# Editing a nanobody against a barstar domain protein

The target is a barstar (barnase inhibitor) domain-containing protein from a Betaproteobacteria bacterium, possibly just one domain of it: MIITTASVESGISAEALAPRLREHRKSGVFRTVVVPPALETAVRDAGLAFIAVDAGAARTKSQFLGLLGRTLSFPSWFGRNWDALEDCLTDASWMPEPGLVIRVEGFHTYAQTDPDGFAILLDIFKTSAEYWRGEGKAFWVLFVGAPAADLELPVLIV

The starting binder is a nanobody: QVQLVESGGGLVQAGGSLRLSCAASGSNIRVNDAGWYRQAPGKERELVAAIKLGRDTNYADSVKGRFTISRDNAKNTVYLQMNSLKPEDTAVYYCNFLIRVRSGDQRTDIHYWGKGTPVTVSS

A model of the two together, with the target as the first chain:
Amino acid sequence: MIITTASVESGISAEALAPRLREHRKSGVFRTVVVPPALETAVRDAGLAFIAVDAGAARTKSQFLGLLGRTLSFPSWFGRNWDALEDCLTDASWMPEPGLVIRVEGFHTYAQTDPDGFAILLDIFKTSAEYWRGEGKAFWVLFVGAPAADLELPVLIV
Amino acid sequence: QVQLVESGGGLVQAGGSLRLSCAASGSNIRVNDAGWYRQAPGKERELVAAIKLGRDTNYADSVKGRFTISRDNAKNTVYLQMNSLKPEDTAVYYCNFLIRVRSGDQRTDIHYWGKGTPVTVSS
Repeated sequence: MIITTASVESGISAEALAPRLREHRKSGVFRTVVVPPALETAVRDAGLAFIAVDAGAARTKSQFLGLLGRTLSFPSWFGRNWDALEDCLTDASWMPEPGLVIRVEGFHTYAQTDPDGFAILLDIFKTSAEYWRGEGKAFWVLFVGAPAADLELPVLIV
Repeated sequence: QVQLVESGGGLVQAGGSLRLSCAASGSNIRVNDAGWYRQAPGKERELVAAIKLGRDTNYADSVKGRFTISRDNAKNTVYLQMNSLKPEDTAVYYCNFLIRVRSGDQRTDIHYWGKGTPVTVSS
């Protein structure tokens, strides 16, 4: 179990974070307590796409999937179900070159309301990350504000 | 509903090459990890090569440097390129897929085995 404190995150520079983000073989699904202030700059410096997801208003599976479809720019025929999410996230025509970072905030309401659905969401993100590591592209998902006890994700460490 | 189609086996002279393939078909499936196993008469089935979804590979010592496993995720197909074949490679070769079978919101990972592809390497 790896824990990152908020004070460390507040002090990290884009110059320190960008090399870590370039390590595409080590990309995956992570958690952090607070968004590193230099995150977006570091993602840009690493040459990756950046997508911010604010899920604070999403309470249901349909609302959460709809938000993801809009924010991640899935095709208009995206069926709001888990199978469709997995298909879209592993679609080469959708995936930015050479990779992306997805920052997810405000997910705790949905996670508490539908914990089984949230577990499926995490599995899909993890599988998608493994898929893209195999294709040589960075796929980072950062969940912000997740309590350690309720979320089985590694903490991102520089 | 999941079916595996194997091909590429047969009779070959020692030193020759064969390419085995195994394609998965079925409604609403995702192929995760995959591998090739072999079983010679009177022997136990043994792992030959494995490849993860992330493309990490693992080979039996007896085939390293001669066999290469690869995958085409768009076709749900795994390949085994077998070079520098030896009589000791004679066996029935089986593909094995860890397949995610999906039905709406239900998702189950199941191991599926091919029917087996005979490979004979003559001296």

The site is largely helical and rich in acids, including the target's Asp83, Glu86, Asp87, Asp123, Glu130 and Glu135. Among them lie Trp82, Ile124, Tyr131 and a few positive residues. The nanobody meets this surface with all three binding loops, CDR1 to CDR3, and is numbered sequentially rather than by an antibody scheme.

Every structure and binding effect here is predicted by computation, not measured. Each variant edits the nanobody and is compared with the baseline, the best design so far.

## 1. What do Arg102 to Tyr and Asp105 to Ile do?

The modelled interface deteriorates sharply, with no reliable pose. In CDR3, Arg102 had formed salt bridges with the target's Asp83, Glu86 and Asp87, and Asp105 with its Lys61. Neutral replacements cannot supply either charge, a likely explanation.

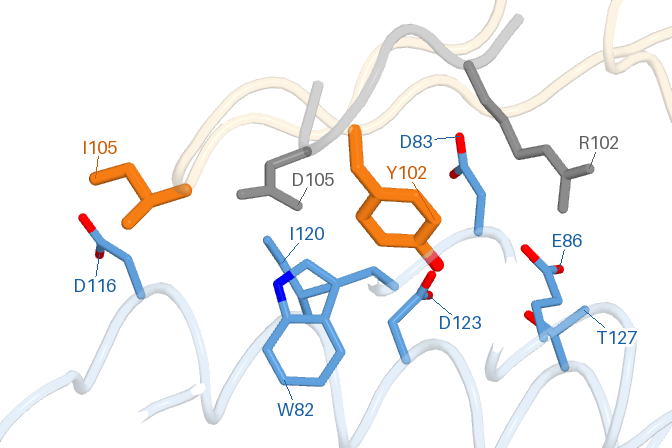
Arg102 to Tyr and Asp105 to Ile on the baseline pose near target Trp82, Asp83 and Glu86, with old side chains gray, new ones orange and target residues blue. In every panel, a dashed line is a polar contact in that particular model; the discussion ignores those that don't recur across predictions.

## 2. How do Arg30 to Ile and Gly54 to Lys fare?

They are predicted to be very damaging, leaving the pose uncertain. Isoleucine cannot reproduce the salt bridges from CDR1's Arg30 to target Glu86 and Asp87, or its hydrogen bond to Thr90. Lysine adds bulk in CDR2, where Gly54's backbone bonded to target Glu130.

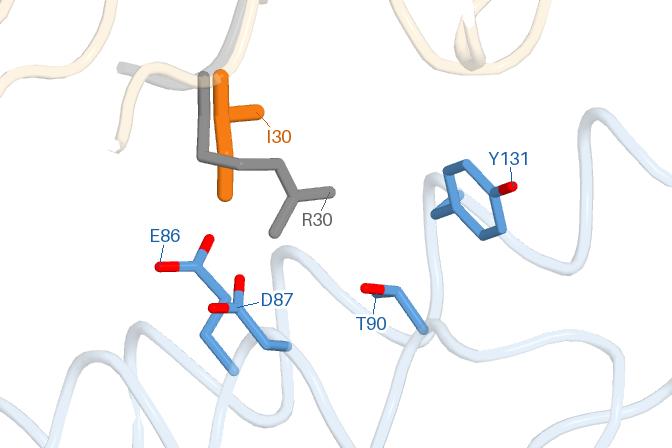
Arg30 to Ile on the baseline pose, near target Glu86, Asp87 and Thr90.

## 3. What about Arg30 to Gln and Leu53 to Ile?

The modelled interface gets much worse. Gln30 is polar but uncharged, and only grazes target Glu86 and Thr90. In CDR2, Ile53 rests against target Glu130 and Tyr131 as leucine did. Bonds to target Asp83 and Glu130 disappear elsewhere, so losing Arg30's charge may loosen a wider network.

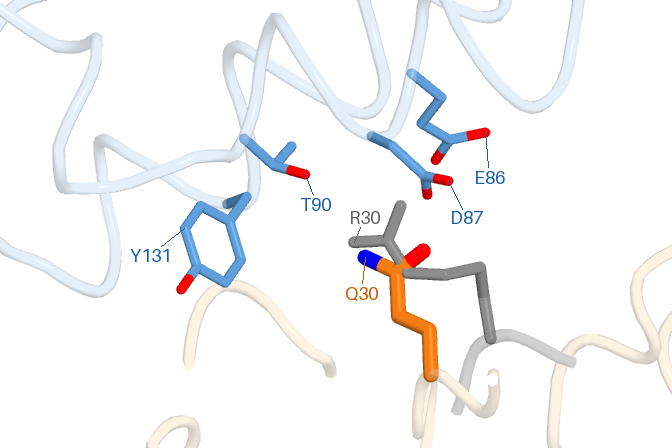
Arg30 to Gln beside target Glu86, Asp87 and Thr90.

## 4. What follows from Leu53 to Ala and Arg102 to Glu?

A large predicted loss follows, without a dependable pose. Alanine offers less surface to target Tyr131, while glutamate would put a negative charge where Arg102 faced three target acids.

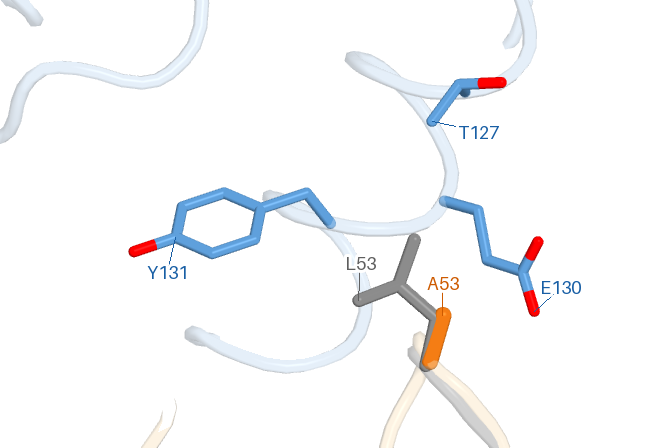
Leu53 to Ala on the baseline pose, near target Glu130 and Tyr131.

## 5. What comes of Gly54 to Asp and Asp56 to Tyr?

The modelled interface improves, and both CDR2 edits join the baseline. In place of glycine's backbone bond to target Glu130, Asp54 lies against that residue and forms a salt bridge with target Arg133. This plausibly outweighs both the neighboring like charges and Arg30's lost bridge to target Glu86. Position 56 makes no lasting contact before or after, though an indirect contribution remains possible.

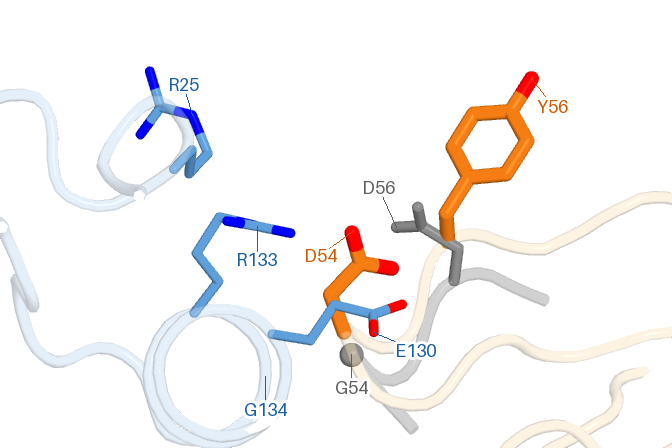
Gly54 to Asp and Asp56 to Tyr, with target Arg25, Glu130 and Arg133.

## 6. How do Ser103 to Asp and Gly104 to Asp play out?

These CDR3 edits are predicted to be advantageous and are carried forward. Gly104 had only brushed target Asp83. Asp104 bridges to the target's Lys61, rests on Asn81, bonds to Trp82's backbone and uses its own backbone to bond to Asp83. Arg102 also gains a bond to that aspartate's backbone.

Position 103 goes from no stable contact to a glancing one with target Asp83. Asp104 therefore looks the likelier contributor, although it is not tested alone.

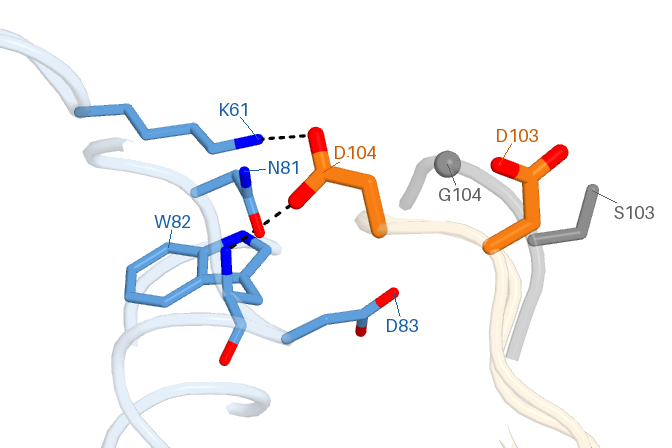
Ser103 to Asp and Gly104 to Asp, with target Lys61, Asn81, Trp82 and Asp83.

## 7. What happens with Arg102 to Tyr and Arg107 to His?

The modelled interface deteriorates severely, and no clear pose emerges. These CDR3 arginines had together bridged target Asp83, Glu86 and Asp87, with Arg107 also lying against Ile120 and Ile124. Tyrosine and a mostly neutral histidine are probably poor partners for that acidic cluster.

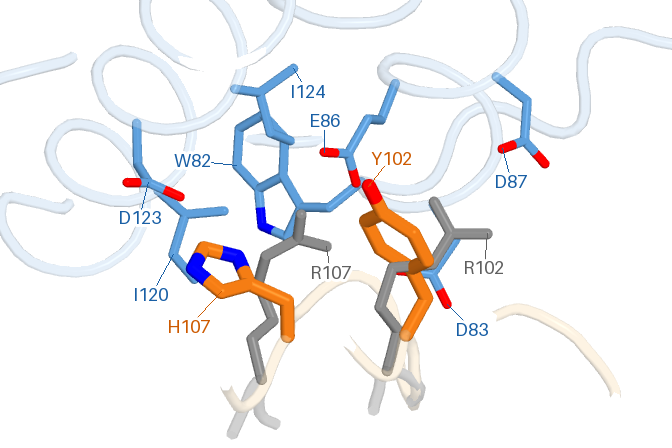
Arg102 to Tyr and Arg107 to His on the baseline pose, near target Asp83, Glu86, Asp87 and Ile124.

## 8. Where do Asp54 to Val and Asp104 to Phe lead?

They lead to a steep predicted decline and an unresolved pose. Hydrophobic side chains cannot keep the salt bridges to target Arg133 and Lys61, which may be the cause. By now Asp54 also has a backbone hydrogen bond to target Arg25 at stake.

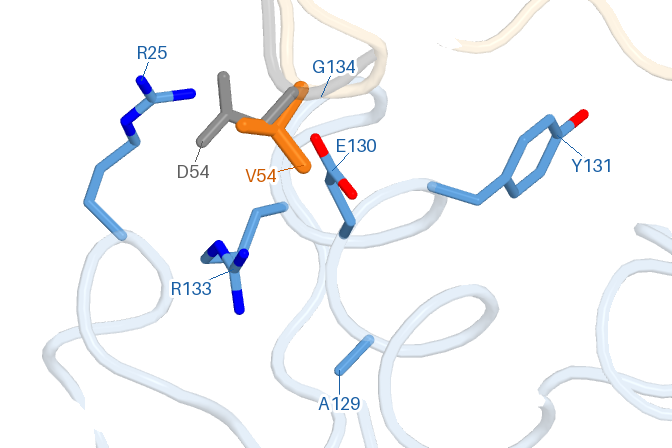
Asp54 to Val on the baseline pose, near target Arg25, Glu130 and Arg133.

## 9. What do Leu53 to Val and Arg102 to Lys change?

The pair is predicted to be highly damaging. Val53 still touches target Glu130 and Tyr131. Lys102 keeps the bridge to target Asp87 but loses Glu86 and the bond to Asp83's backbone. Nearby, the nanobody's Arg100 switches from target Asp123 to Glu86. Arginine's broad, branched tip may hold more partners than lysine's single amine can.

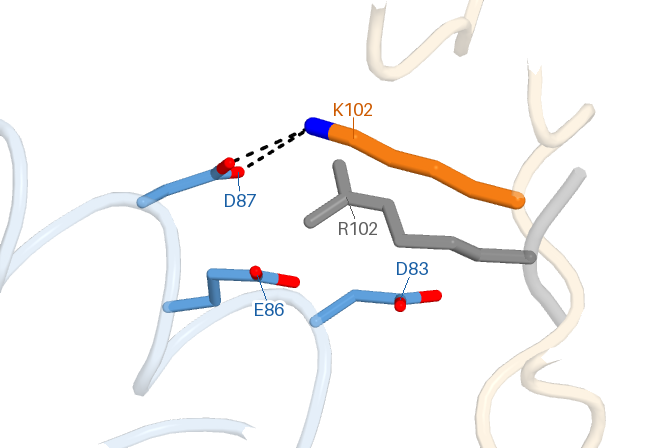
Arg102 to Lys beside target Asp83, Glu86 and Asp87.

## 10. How about Asp54 to His and Arg100 to Thr?

The modelled interface suffers badly, with no trustworthy pose. Histidine lacks the negative charge that paired with target Arg133, and in CDR3 a short, neutral threonine cannot replace Arg100's bridge to target Asp123. Either loss could be responsible.

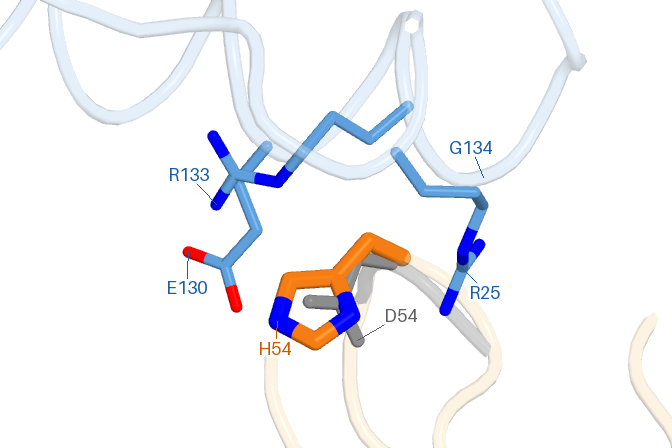
Asp54 to His on the baseline pose, near target Arg25, Glu130 and Arg133.

## 11. What is the effect of Arg100 to Met and Arg107 to Tyr?

The predicted damage is large, and the pose is in doubt. Both replacements offer bulk without charge, suggesting that packing does not substitute for the bridges to target Asp123, Asp83 and Glu86.

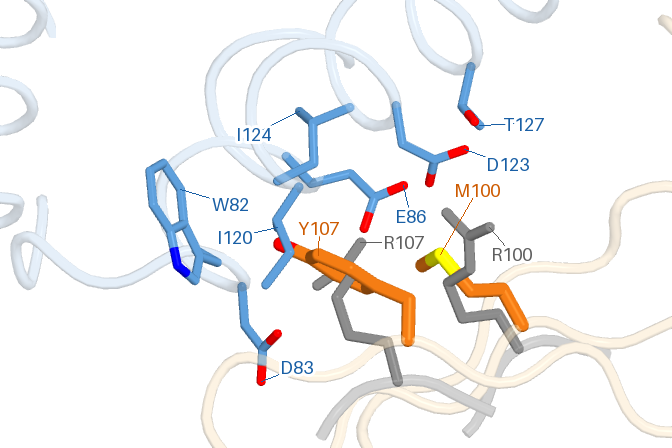
Arg100 to Met and Arg107 to Tyr on the baseline pose, near target Asp83, Glu86 and Asp123.

## 12. What do Lys52 to Arg and Tyr56 to Phe bring?

These CDR2 edits are predicted to be tolerated, with essentially no change, and the baseline stays. Either residue at 52 just skims target Glu130, and neither ring at 56 makes a persistent contact.

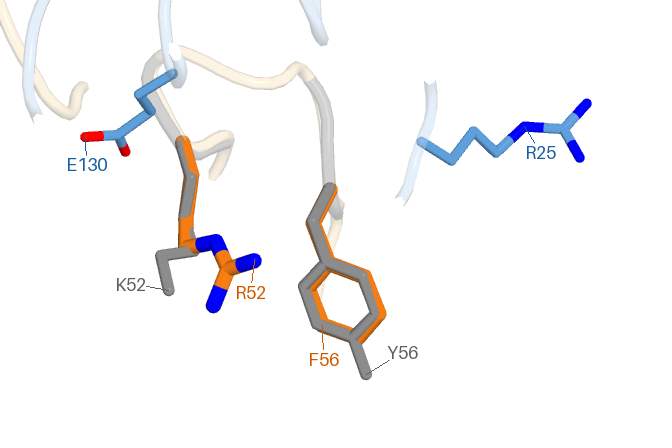
Lys52 to Arg and Tyr56 to Phe, with target Arg25 and Glu130.

## 13. How do Arg102 to Lys and Asp103 to Gly turn out?

The modelled interface deteriorates greatly. Gly103 turns a glancing contact with target Asp83 into a backbone hydrogen bond, but Lys102 again loses target Glu86 and the backbone of Asp83. The nanobody's Asp104 also lets go of target Lys61. Recurring losses implicate the lysine, though a more flexible glycine may contribute.

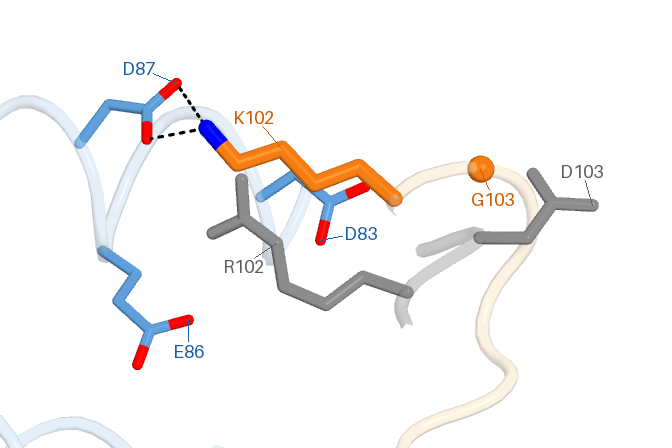
Arg102 to Lys and Asp103 to Gly, with target Asp83, Glu86 and Asp87.

## 14. What results from Leu53 to Lys and Asp104 to Tyr?

The prediction is far poorer and settles on no firm pose. Lysine brings charge to leucine's packing spot on target Glu130 and Tyr131, while tyrosine removes the acid facing target Lys61. Their effects cannot be separated.

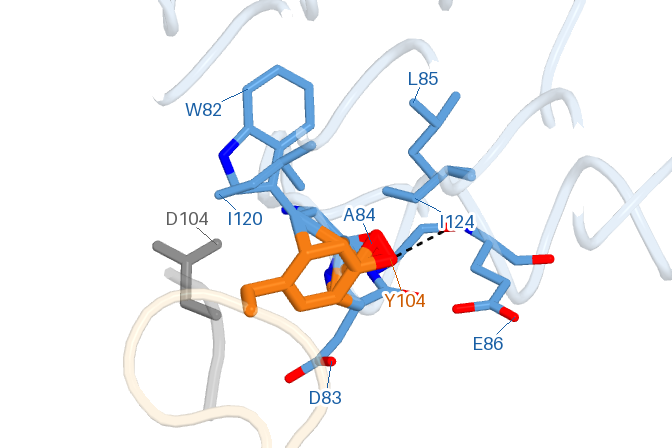
Asp104 to Tyr, with target Trp82, Asp83 and Glu86.

## 15. And Leu53 to Gly with Asp54 to Asn?

This variant is predicted to be very damaging, and its placement is unreliable. Glycine leaves no side chain to meet target Tyr131. Asparagine keeps aspartate's shape but lacks its charge for target Arg133, so two adjacent CDR2 contacts probably weaken together.

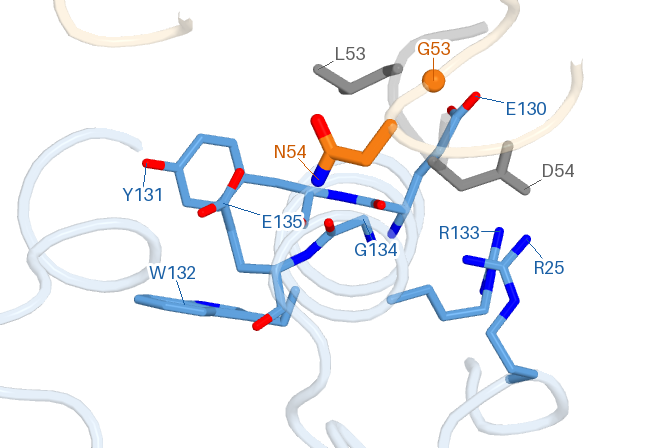
Leu53 to Gly and Asp54 to Asn on the baseline pose, near target Glu130, Tyr131 and Arg133.

## 16. What do Asp33 to Ser and Leu53 to Ile produce?

The modelled interface declines sharply. Serine removes a CDR1 negative charge near target Glu130 and makes no stable contact, while Ile53 keeps leucine's partners. Elsewhere, Arg102 loses its bond to target Asp83's backbone and Arg107 leaves target Ile120. The contacts do not explain so large a drop.

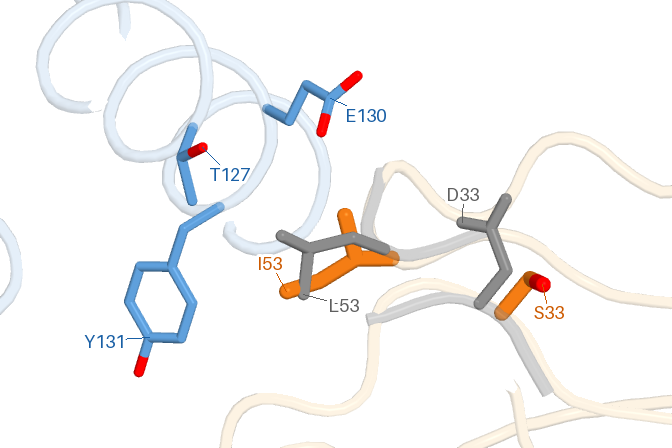
Asp33 to Ser and Leu53 to Ile, with target Thr127, Glu130 and Tyr131.

## 17. How does the design respond to Asp104 to Tyr and Arg107 to Tyr?

It fares much worse in the model. Tyr104 still rests on target Asn81 and Tyr107 on target Ile124, but their salt bridges to Lys61, Asp83 and Glu86 are gone. The nanobody's Arg30 and Arg100 pick up target Glu86, apparently without making up the loss.

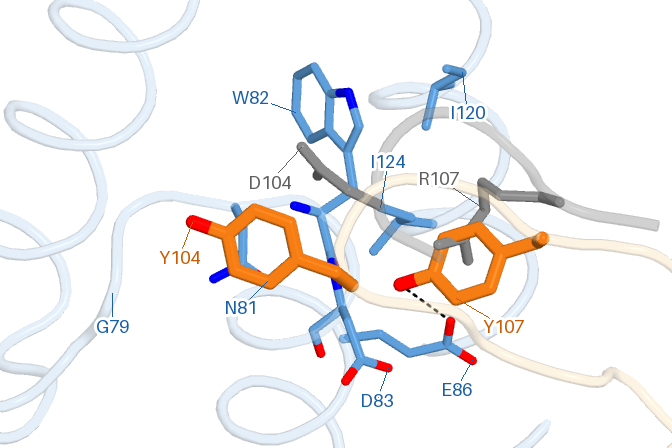
Asp104 to Tyr and Arg107 to Tyr, with target Asn81, Asp83, Glu86 and Ile124.

## 18. What happens with Asp104 to Glu and Asp105 to Ser?

The modelled interface deteriorates. Glu104 keeps the bridge to target Lys61, but loses its backbone bond to target Asp83 and brings a like charge close to it. Ser105 gives up aspartate's bonds to target Lys61 and Trp82, merely brushing Ile120. Both the longer acid and the missing one may matter.

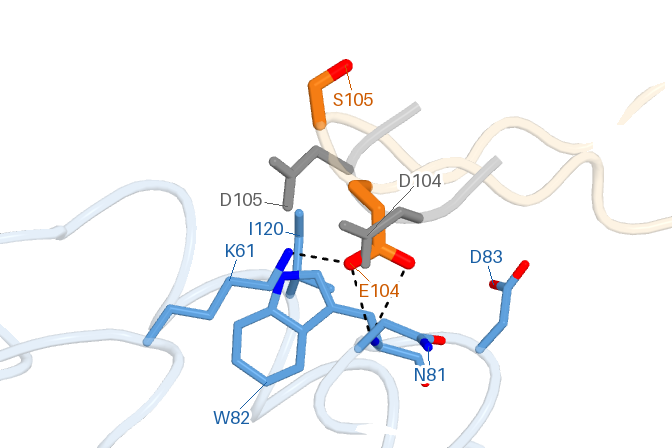
Asp104 to Glu and Asp105 to Ser, with target Lys61, Trp82 and Asp83.

## What this target wants

The best design is variant 6, which carries Gly54 to Asp, Asp56 to Tyr, Ser103 to Asp and Gly104 to Asp. Its interface is confidently modelled and predicted to be far better than the starting one.

Its sequence is: QVQLVESGGGLVQAGGSLRLSCAASGSNIRVNDAGWYRQAPGKERELVAAIKLDRYTNYADSVKGRFTISRDNAKNTVYLQMNSLKPEDTAVYYCNFLIRVRDDDQRTDIHYWGKGTPVTVSS

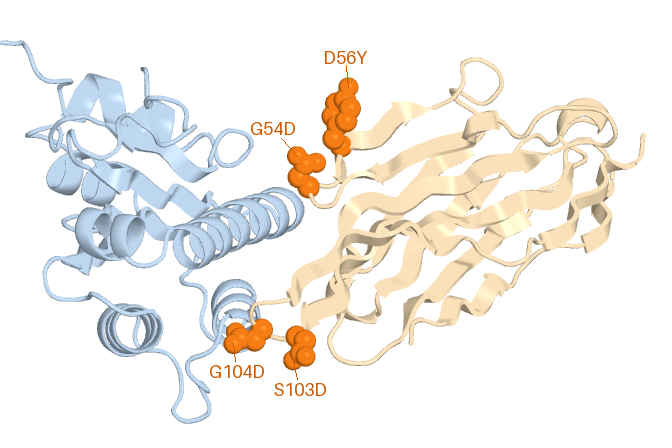
The final complex, with the target pale blue, the nanobody pale orange and side chains that differ from the start as orange spheres.

Because edits come in pairs, preferences at single positions are inferences. The predictions favor arginines at nanobody positions 30, 100, 102 and 107, facing the target's Asp83, Glu86, Asp87 and Asp123. They also favor aspartates opposite the target's positive residues: 54 for Arg133, and 104 and 105 for Lys61.

Leucine looks safest at 53, against target Glu130 and Tyr131, since every variant replacing it does much worse. The nanobody's Asn28, Arg55 and Asn73 add contacts with target Asp83, Glu135 and Tyr131 but are never edited. Positions 52 and 56 appear to accept conservative changes.

The predictions argue against trading salt bridges for hydrophobic or aromatic bulk, against treating lysine as equivalent to Arg102, and against assuming that removing a like charge, such as Asp33, must help.